The starting design is a nanobody directed at limonene-1,2-epoxide hydrolase from Pseudomonadota. How it sits on the enzyme is uncertain, as it cannot be placed reliably enough to assign contacts. All structures and binding changes here are predicted and scored by computer, not measured at the bench.

Target sequence: MTAPDDITALARRFFDAIEQGDIATVRAIYAPDAVIWHNTDELDSTPAENAEVLQGFIDRIRERRYENRRVDVFPGGFVQQHLLTGLHRNGQRLRLVACIVCRVSNGRITRLDEYFDSAAVAPWRA

Starting nanobody: EVQLVESGGGVVQPGGSLRLSCAASGFRLVVLIMYWYRQAAGIERELIASIDRFGITYYVDSVKGRFTISRDNSENTMYLQMNSLRAEDTGLYYCARSGYGSGPFDPVDPDDPKYWGQGTLVTVSS

Modelled complex:
């Protein structure tokens, strides 16, 4: 059982790690059997598959920031709403409003569901 | 360890058919962009078909209507069905996968593939 303050700290640590390009910390935060899912393709991914996605993201997008973070804790998890910004390697400034729902057990994320408008991602994919 | 193993090449008469297989290990191919390339003698490798995680396919004009890329996620295997084969289809056929994982931020256009199989030889001759 994870206390609310510990869940809040976990959320901060998780997204800070992605801003810093620290995939090792992201992997350590996932439970071994965690499921990562996005509304855009509705596929379940493993931590290893998600780490490869994140590596590609970090290689293409610099100055990543999770701005305007609003974290709401519930029993067994959290919701984070934010504005993700970044600088594409092609020089474009990018933004994406997103909502992420995570389940947490024993200080690790066991499920991550991310929601965003699929029409907003085209500039990120360049 | 990421591995790609092609099979199904051989000698076939013009107008004939072959089905190539690409068995993948160390990753699930459904979460990536997968490619078929071919290389005729004295020519650089040519992208001929791809399939992304959404199942969207691309074909070079010279094979459209004759070749079909597909995959079987339960066997973690990609296929290239080649019909109406012509002498100019002779070459080494390679399967390949994209660099980092296919996710919301991955490019929709093919990048240079990071991982390659060893190739399987297709010879179309009378």
């Amino acid at each position: 059982m994870t206390a609310p303050d510990d869940i809040t700290a976990l959320a901060r640590r998780f997204f800070d790690a992605i801003e810093q390009g620290d995939i090792a910390t992201v992997r350590a935060i996932y439970a071994p059997d965690a499921v990562i899912w996005h509304n855009t393709d509705e596929l379940d991914s493993t931590p290893a598959e998600n780490a490869e996605v994140l590596q590609g993201f970090i290689d293409r997008i610099r100055e990543r920031r999770y701005e305007n973070r609003r974290v709401d804790v519930f029993p067994g998890g959290f919701v984070q709403q934010h504005l993700l910004t970044g600088l594409h390697r092609n020089g474009q400034r990018l933004r994406l409003v997103a909502c992420i729902v995570c389940r947490v057990s024993n200080g690790r994320i066991t499920r991550l569901d991310e929601y965003f408008d699929s029409a907003a991602v085209a500039p990120w994919r360049a | 360890e990421v591995q790609l193993v092609e099979s199904g090449g051989g000698v076939v008469q013009p107008g004939g058919s072959l089905r190539l297989s690409c068995a993948a290990s160390g990753f699930r191919l459904v979460v990536l962009i997968m490619y078929w390339y071919r290389q005729a003698a004295g020519i650089e490798r040519e992208l001929i078909a791809s399939i992304d995680r959404f199942g969207i396919t691309y074909y070079v004009d010279s094979v459209k209507g004759r070749f079909t890329i597909s995959r079987d996620n339960s066997e973690n295997t990609m296929y290239l069905q080649m019909n109406s084969l012509r002498a100019e289809d002779t070459g080494l056929y390679y399967c390949a996968r994209s660099g980092y994982g296919s996710g919301p931020f991955d490019p929709v256009d093919p990048d240079d593939p990071k991982y390659w199989g060893q190739g399987t030889l297709v010879t179309v001759s009378s």

Residues are numbered sequentially along each chain, not by an antibody scheme. Every edit is to the nanobody, and each step is built on and compared with the best design so far, called the incumbent.

## Step 1: Y100R and P104A

Both edits fall in CDR3, where Y100 and P104 have no assignable partners. Predicted binding is weaker, and the starting design stays. The variant cannot be placed either, so contacts do not explain the result. Removing an aromatic ring, adding a charge and releasing proline's backbone constraint could each contribute.

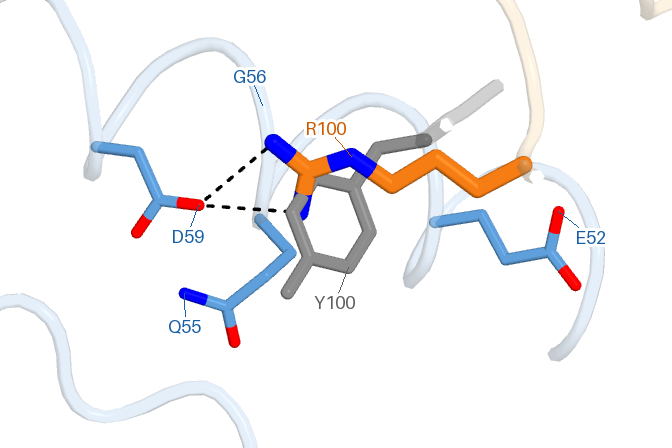
Y100R, with the old side chain in gray, the new one in orange, and target residues E52, Q55, G56 and D59 in blue. Throughout, dashed lines are the polar contacts of just the one model drawn; some don't hold up in repeat predictions, and the text doesn't count them.

## Step 2: R28N and P104V

R28N removes a positive charge from CDR1, and P104V puts a branched side chain into CDR3. What the old residues touch is unknown. The pair is predicted to be damaging and is dropped. The pose remains unsettled, and neither edit can be singled out.

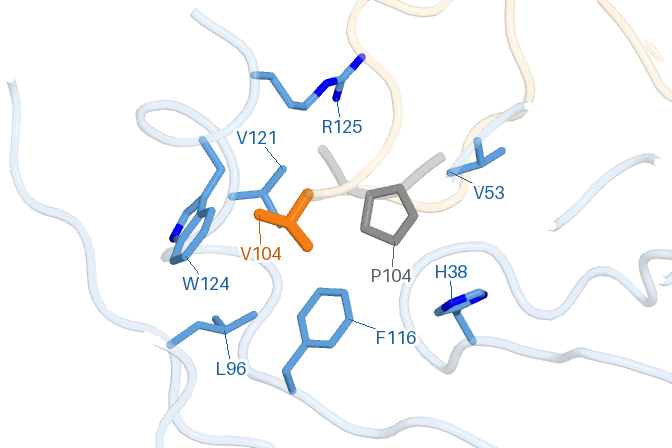
P104V, shown with target residues including L96, F116 and V121.

## Step 3: V108P

Proline replaces V108, another CDR3 residue with no known partner. The result is a predicted loss, so valine stays. Proline restricts the backbone and might disfavor a useful loop shape, but there is no dependable pose to support that reading.

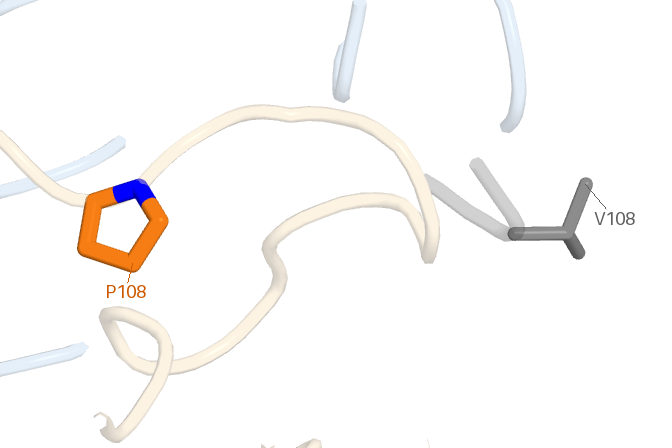
V108P, with the old binder laid onto the new pose and no target residue close enough to draw.

## Step 4: R28H

R28, its contacts still undefined, is now edited alone. The variant is inferior by the score and is set aside. Its placement is also uncertain, although the result suggests that arginine's reach or charge offers something the shorter, mostly neutral histidine lacks.

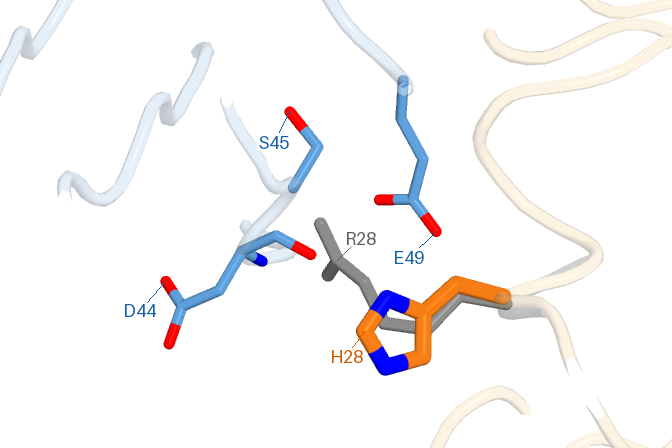
R28H, with the old binder laid onto the new pose near target residues D44, S45 and E49.

## Step 5: L32Y

In CDR1, L32 has no assignable contact and becomes tyrosine. This brings a large predicted gain, and the variant becomes the incumbent. The nanobody now takes a well-defined pose, with Y32 lying against target E52 and hydrogen bonding to it. Tyrosine plausibly suits this glutamate because its ring can cover the side chain while its hydroxyl donates a hydrogen bond, which leucine's side chain cannot do.

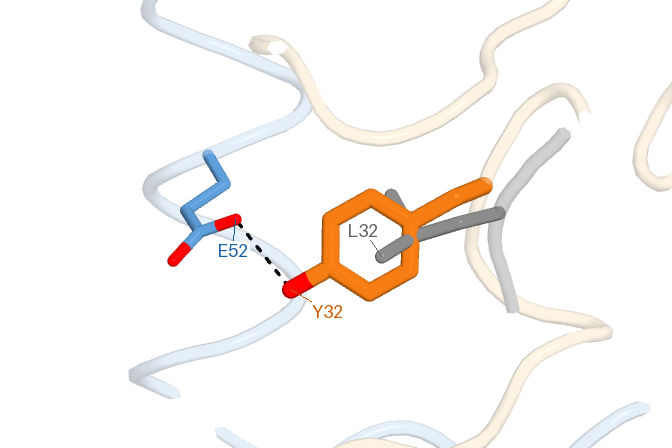
L32Y beside target residue E52.

## Step 6: Y32D

Aspartate replaces the tyrosine that rests on and hydrogen bonds to target E52. Predicted binding is much weaker, so Y32 is kept. The defined pose disappears. Aspartate lacks the ring and the donor and would bring a negative charge toward the glutamate, which supports the reading of step 5.

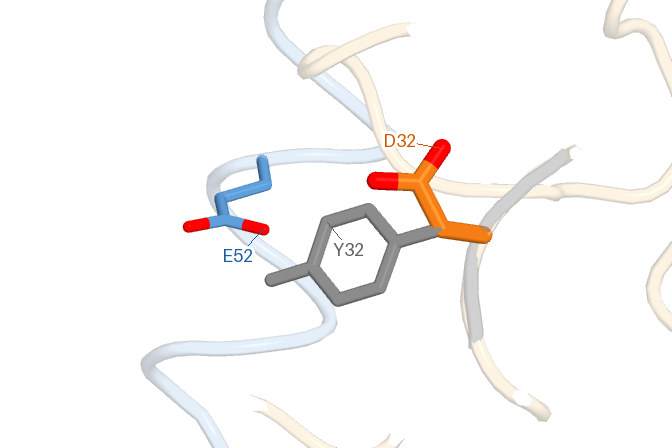
Y32D beside target residue E52.

## Step 7: G101V and P104W

In CDR3, G101 makes a backbone-to-backbone hydrogen bond with target E52, and P104 rests against target F116. Enlarging both is predicted to be severely damaging, and the incumbent stands.

V101 contacts target E49, E52 and V53 and still has a backbone hydrogen bond to E52, while W104 meets target H38 and F116. However, binder Y32 loses its hold on target E52, and binder R53 leaves target L43. The added bulk appears to make local contacts by displacing more valuable ones.

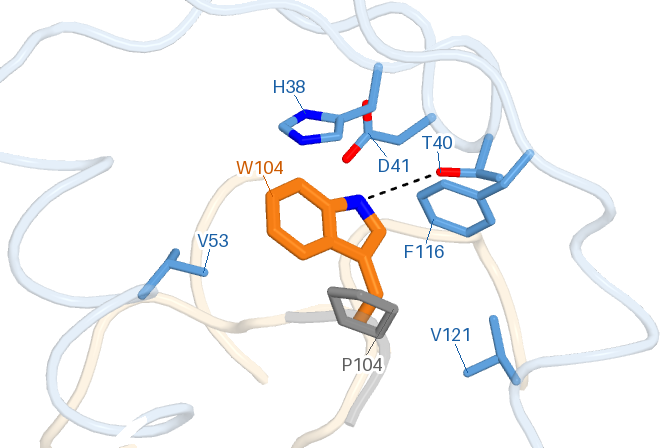
P104W among target residues including H38, F116 and V121.

## Step 8: L29F and V31F

Two CDR1 residues become phenylalanine: L29, which has no consistent target contact, and V31, which leans on target E49. The variant is expected to be a much weaker binder and is discarded.

F29 still finds no regular partner, while F31 touches target S45 and E49. CDR3 gains some contacts, but binder R53 loses target D41, L43 and S45. A larger residue at 29 might distort CDR1 from within, though this pair cannot establish that.

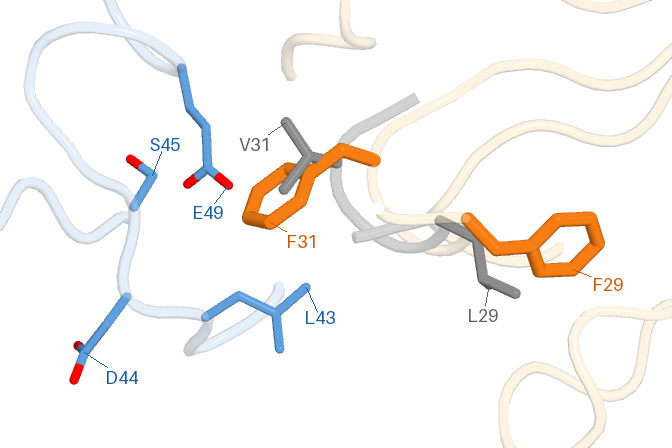
V31F and L29F, with target residues L43, D44, S45 and E49.

## Step 9: G99E and G101R

Long, charged side chains replace two CDR3 glycines. G99 only grazes target E52, whereas G101 bonds to its backbone. The predicted loss is large, and neither edit is kept. The nanobody can no longer be placed with confidence, perhaps because this stretch has little room or because E99 is repelled by target E52.

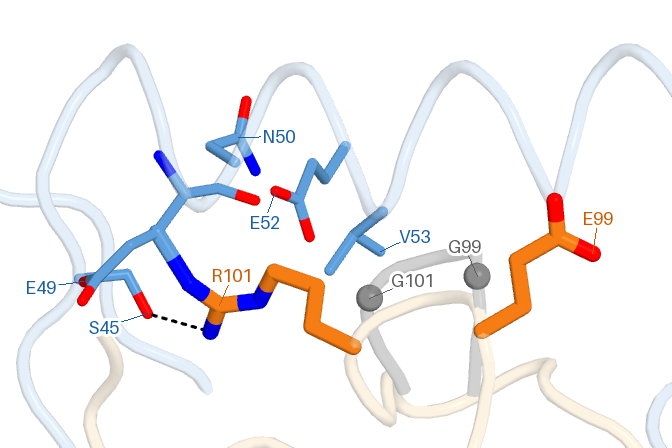
G101R and G99E near target residues including E49, E52 and V53.

## Step 10: R97N

R97, at the base of CDR3, makes only glancing contact with target E52. With asparagine there, the variant is far inferior by the score, so arginine stays. N97 has no lasting target contact, and a new salt bridge from binder D111 to target R89 does not compensate. Direct contact hardly explains so large an effect. Arginine may support the loop or offset the nearby acidic surface.

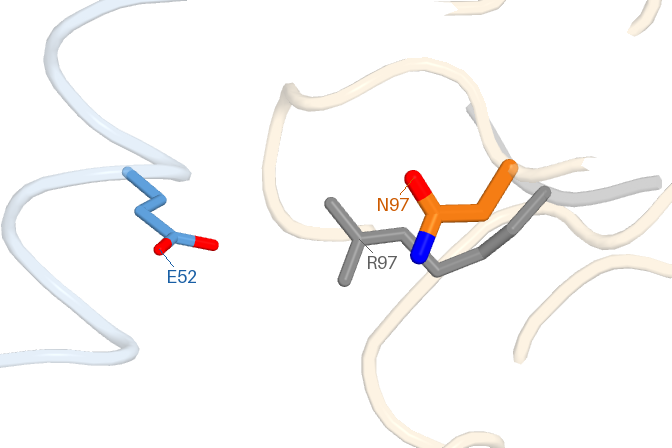
R97N, shown with target residue E52.

## Step 11: P104M

P104, which sits against target F116, becomes a flexible, hydrophobic methionine. The edit is predicted to be tolerated, leaving binding essentially unchanged, and the incumbent keeps its place. M104 reaches target L96 and V121 as well as F116, and binder P107 picks up target H88. Proline thus seems dispensable here, but wider contact does not by itself improve the prediction.

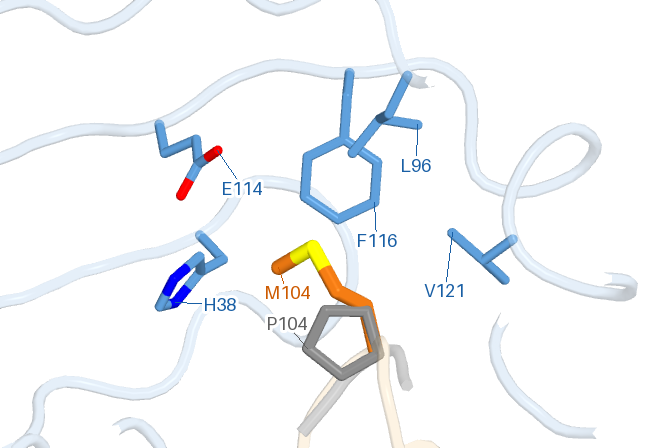
P104M among target residues including L96, F116 and V121.

## Step 12: R97S and S102D

R97 brushes target E52, and S102 just reaches target V53. Changing them to serine and aspartate makes predicted binding far weaker, and the pair is dropped. No reliable pose remains. Both edits make CDR3 more negative near the helix carrying target E49 and E52, a plausible penalty that agrees with step 10.

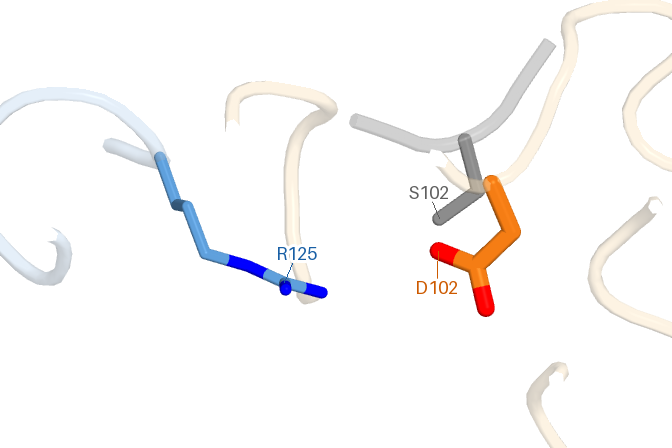
S102D, shown with target residue R125.

## Step 13: V31F and G99S

V31 contacts target E49, and G99 skims target E52. Replacing them with phenylalanine and serine is predicted to be advantageous, and both edits join Y32 in the new incumbent.

F31 spreads across target L43, S45 and E49, while S99 still only skims E52. In CDR2, F54 and I56 gain target V121, and R53 gains a hydrogen bond to target H38. In exchange, R53 gives up target L43 and S45, and F54 leaves target D41. The broader ring may seat CDR1 better, but the edits cannot be separated. Because V31F also appears in step 8, suspicion for that loss shifts toward L29F or the combination.

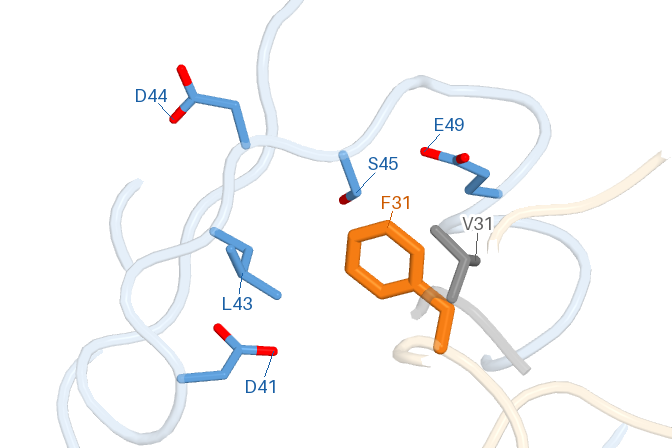
V31F near target residues including L43, S45 and E49.

## Step 14: R97N and D111I

R97 lightly touches target E52, and in this incumbent D111 forms a salt bridge with target R89. Removing both charges gives a large predicted loss, leaving the incumbent in place.

N97 again lacks a stable partner, and I111 scarcely reaches target R60. Binder F105 and P107 gain contacts, but F54 and I56 come away from target V121. R97N is costly alone in step 10, so it may account for much of this result.

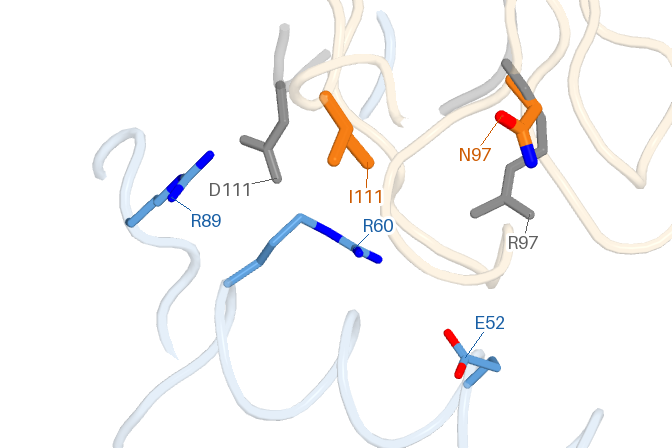
D111I and R97N, with target residues E52, R60 and R89.

## Step 15: P104I and D111N

P104 lies against target F116, and D111 pairs with target R89. With isoleucine and asparagine in their places, the design is expected to be a stronger binder and becomes the incumbent.

I104 contacts target L96, F116 and V121, and its backbone hydrogen bonds to target R125. The backbone of neighboring F105 gains a hydrogen bond to target H88. N111 has no persistent contact, so the salt bridge appears expendable. Methionine reaches the same hydrophobic patch without a gain, suggesting that isoleucine's branched shape, the change at 111, or both make the difference.

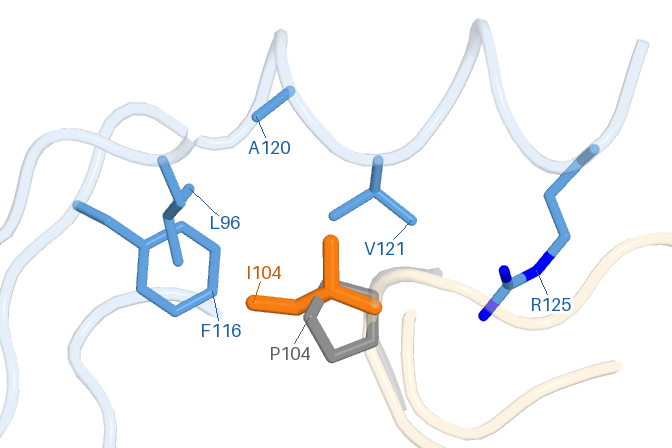
P104I among target residues L96, F116, A120, V121 and R125.

## Step 16: R53N and I104W

R53 hydrogen bonds to target H38 and forms a salt bridge with target D41, while I104 occupies the hydrophobic patch around target F116. Shortening the first and enlarging the second is predicted to be highly damaging, and neither edit is carried forward.

N53 makes only marginal contact with target D41 and R125. W104 extends to target F57, L84 and L94 but loses the backbone bond to R125, and binder F54 and I56 lose target V121. Lost polar anchoring and excess bulk are both plausible causes.

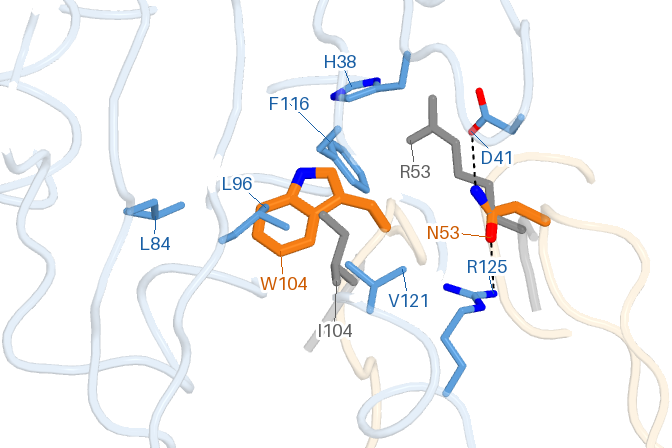
I104W and R53N, with target residues including H38, D41, L96, F116 and R125.

## Step 17: Y100H and P107V

Y100 lies along target Q55, G56, D59 and R60 and hydrogen bonds to D59. P107 rests on target H88 and W124. The edited design is much inferior by the score and is not kept.

H100 preserves the hydrogen bond but packs against only Q55 and G56, and V107 loses W124. Despite some new contacts elsewhere, CDR2 slips off target V121 and A122. The original rings probably fit these surfaces better, though their separate contributions are unknown.

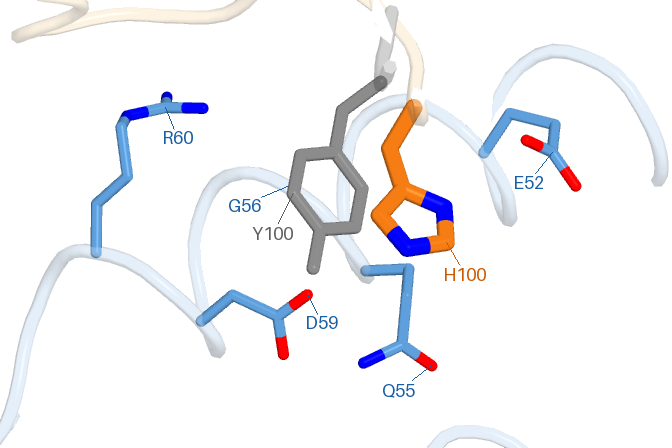
Y100H along target residues E52, Q55, G56, D59 and R60.

## Step 18: D52Q and F105W

Binder D52 in CDR2 forms a salt bridge with target R125, and F105 nestles among target F57, L94, L96 and W124. With both edits, predicted binding is far weaker, so the incumbent stays.

Neutral Q52 holds no regular contact. W105 keeps the old partners and adds target I61 and L84, yet binder F31, F54 and I56 each lose packing. The missing salt bridge may be responsible, or the larger ring may shift the other loops out of position.

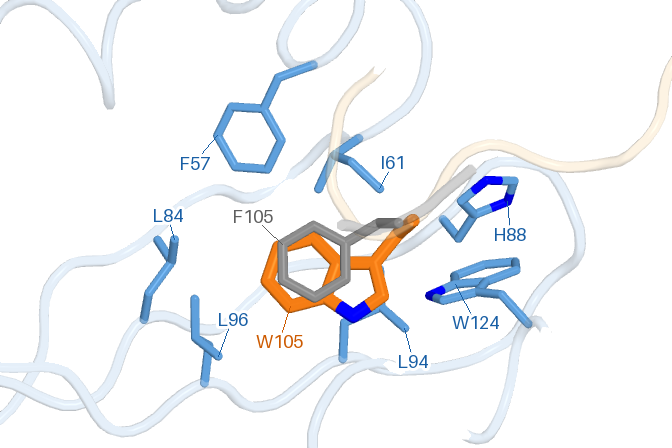
F105W among target residues F57, I61, L84, H88, L94, L96 and W124.

## The resulting design

The best design overall comes from step 15. It carries V31F, L32Y, G99S, P104I and D111N, has a confidently predicted interface, and is expected to be a much stronger binder than the start.

Final nanobody: EVQLVESGGGVVQPGGSLRLSCAASGFRLVFYIMYWYRQAAGIERELIASIDRFGITYYVDSVKGRFTISRDNSENTMYLQMNSLRAEDTGLYYCARSSYGSGIFDPVDPNDPKYWGQGTLVTVSS

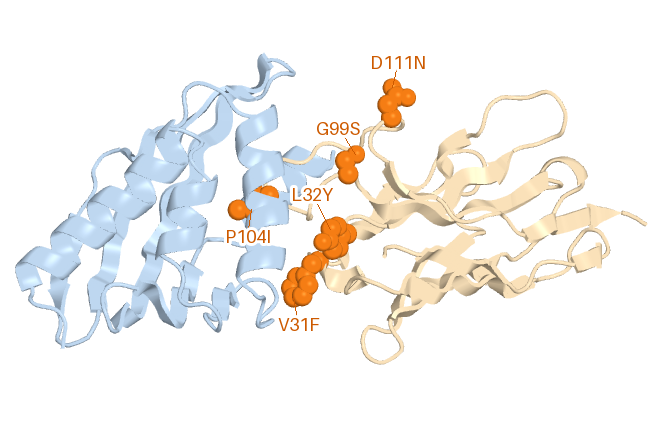
The whole final complex, with the target in pale blue, the binder in pale orange, and side chains that differ from the start as orange spheres.

## What the predictions favor

The predictions favor a CDR3 that presents hydrophobic side chains to the target surface formed by F57, L94, L96, F116, V121 and W124. Binder I104, F105 and P107 supply a branched aliphatic group, an aromatic ring and a compact ring, with nearby backbone hydrogen bonds to target H88 and R125. Along the helix carrying target E52, the favored binder residues are tyrosine at 100, glycine at 101, a small residue at 99 and arginine at 97. Tyrosine at 32 gives the clearest single-edit gain, although it is not among the main contacts of the final model.

Around this core, binder V30 and F31 cover target L43, while F54 and I56 cover target V121. Complementary charges complete the modelled interface: binder R28, D52, R53 and D106 pair with target E49, R125, D41 and R60, respectively.

The predictions argue against an acidic residue at 32 and against giving up R97. With less certainty, because the edits come in pairs, they disfavor acids at 99 and 102, bulk at 29 and 101, tryptophan at 104 or 105, and neutralizing binder D52 or R53. Above all, they favor side chains that fill their own sites while leaving the other loops seated.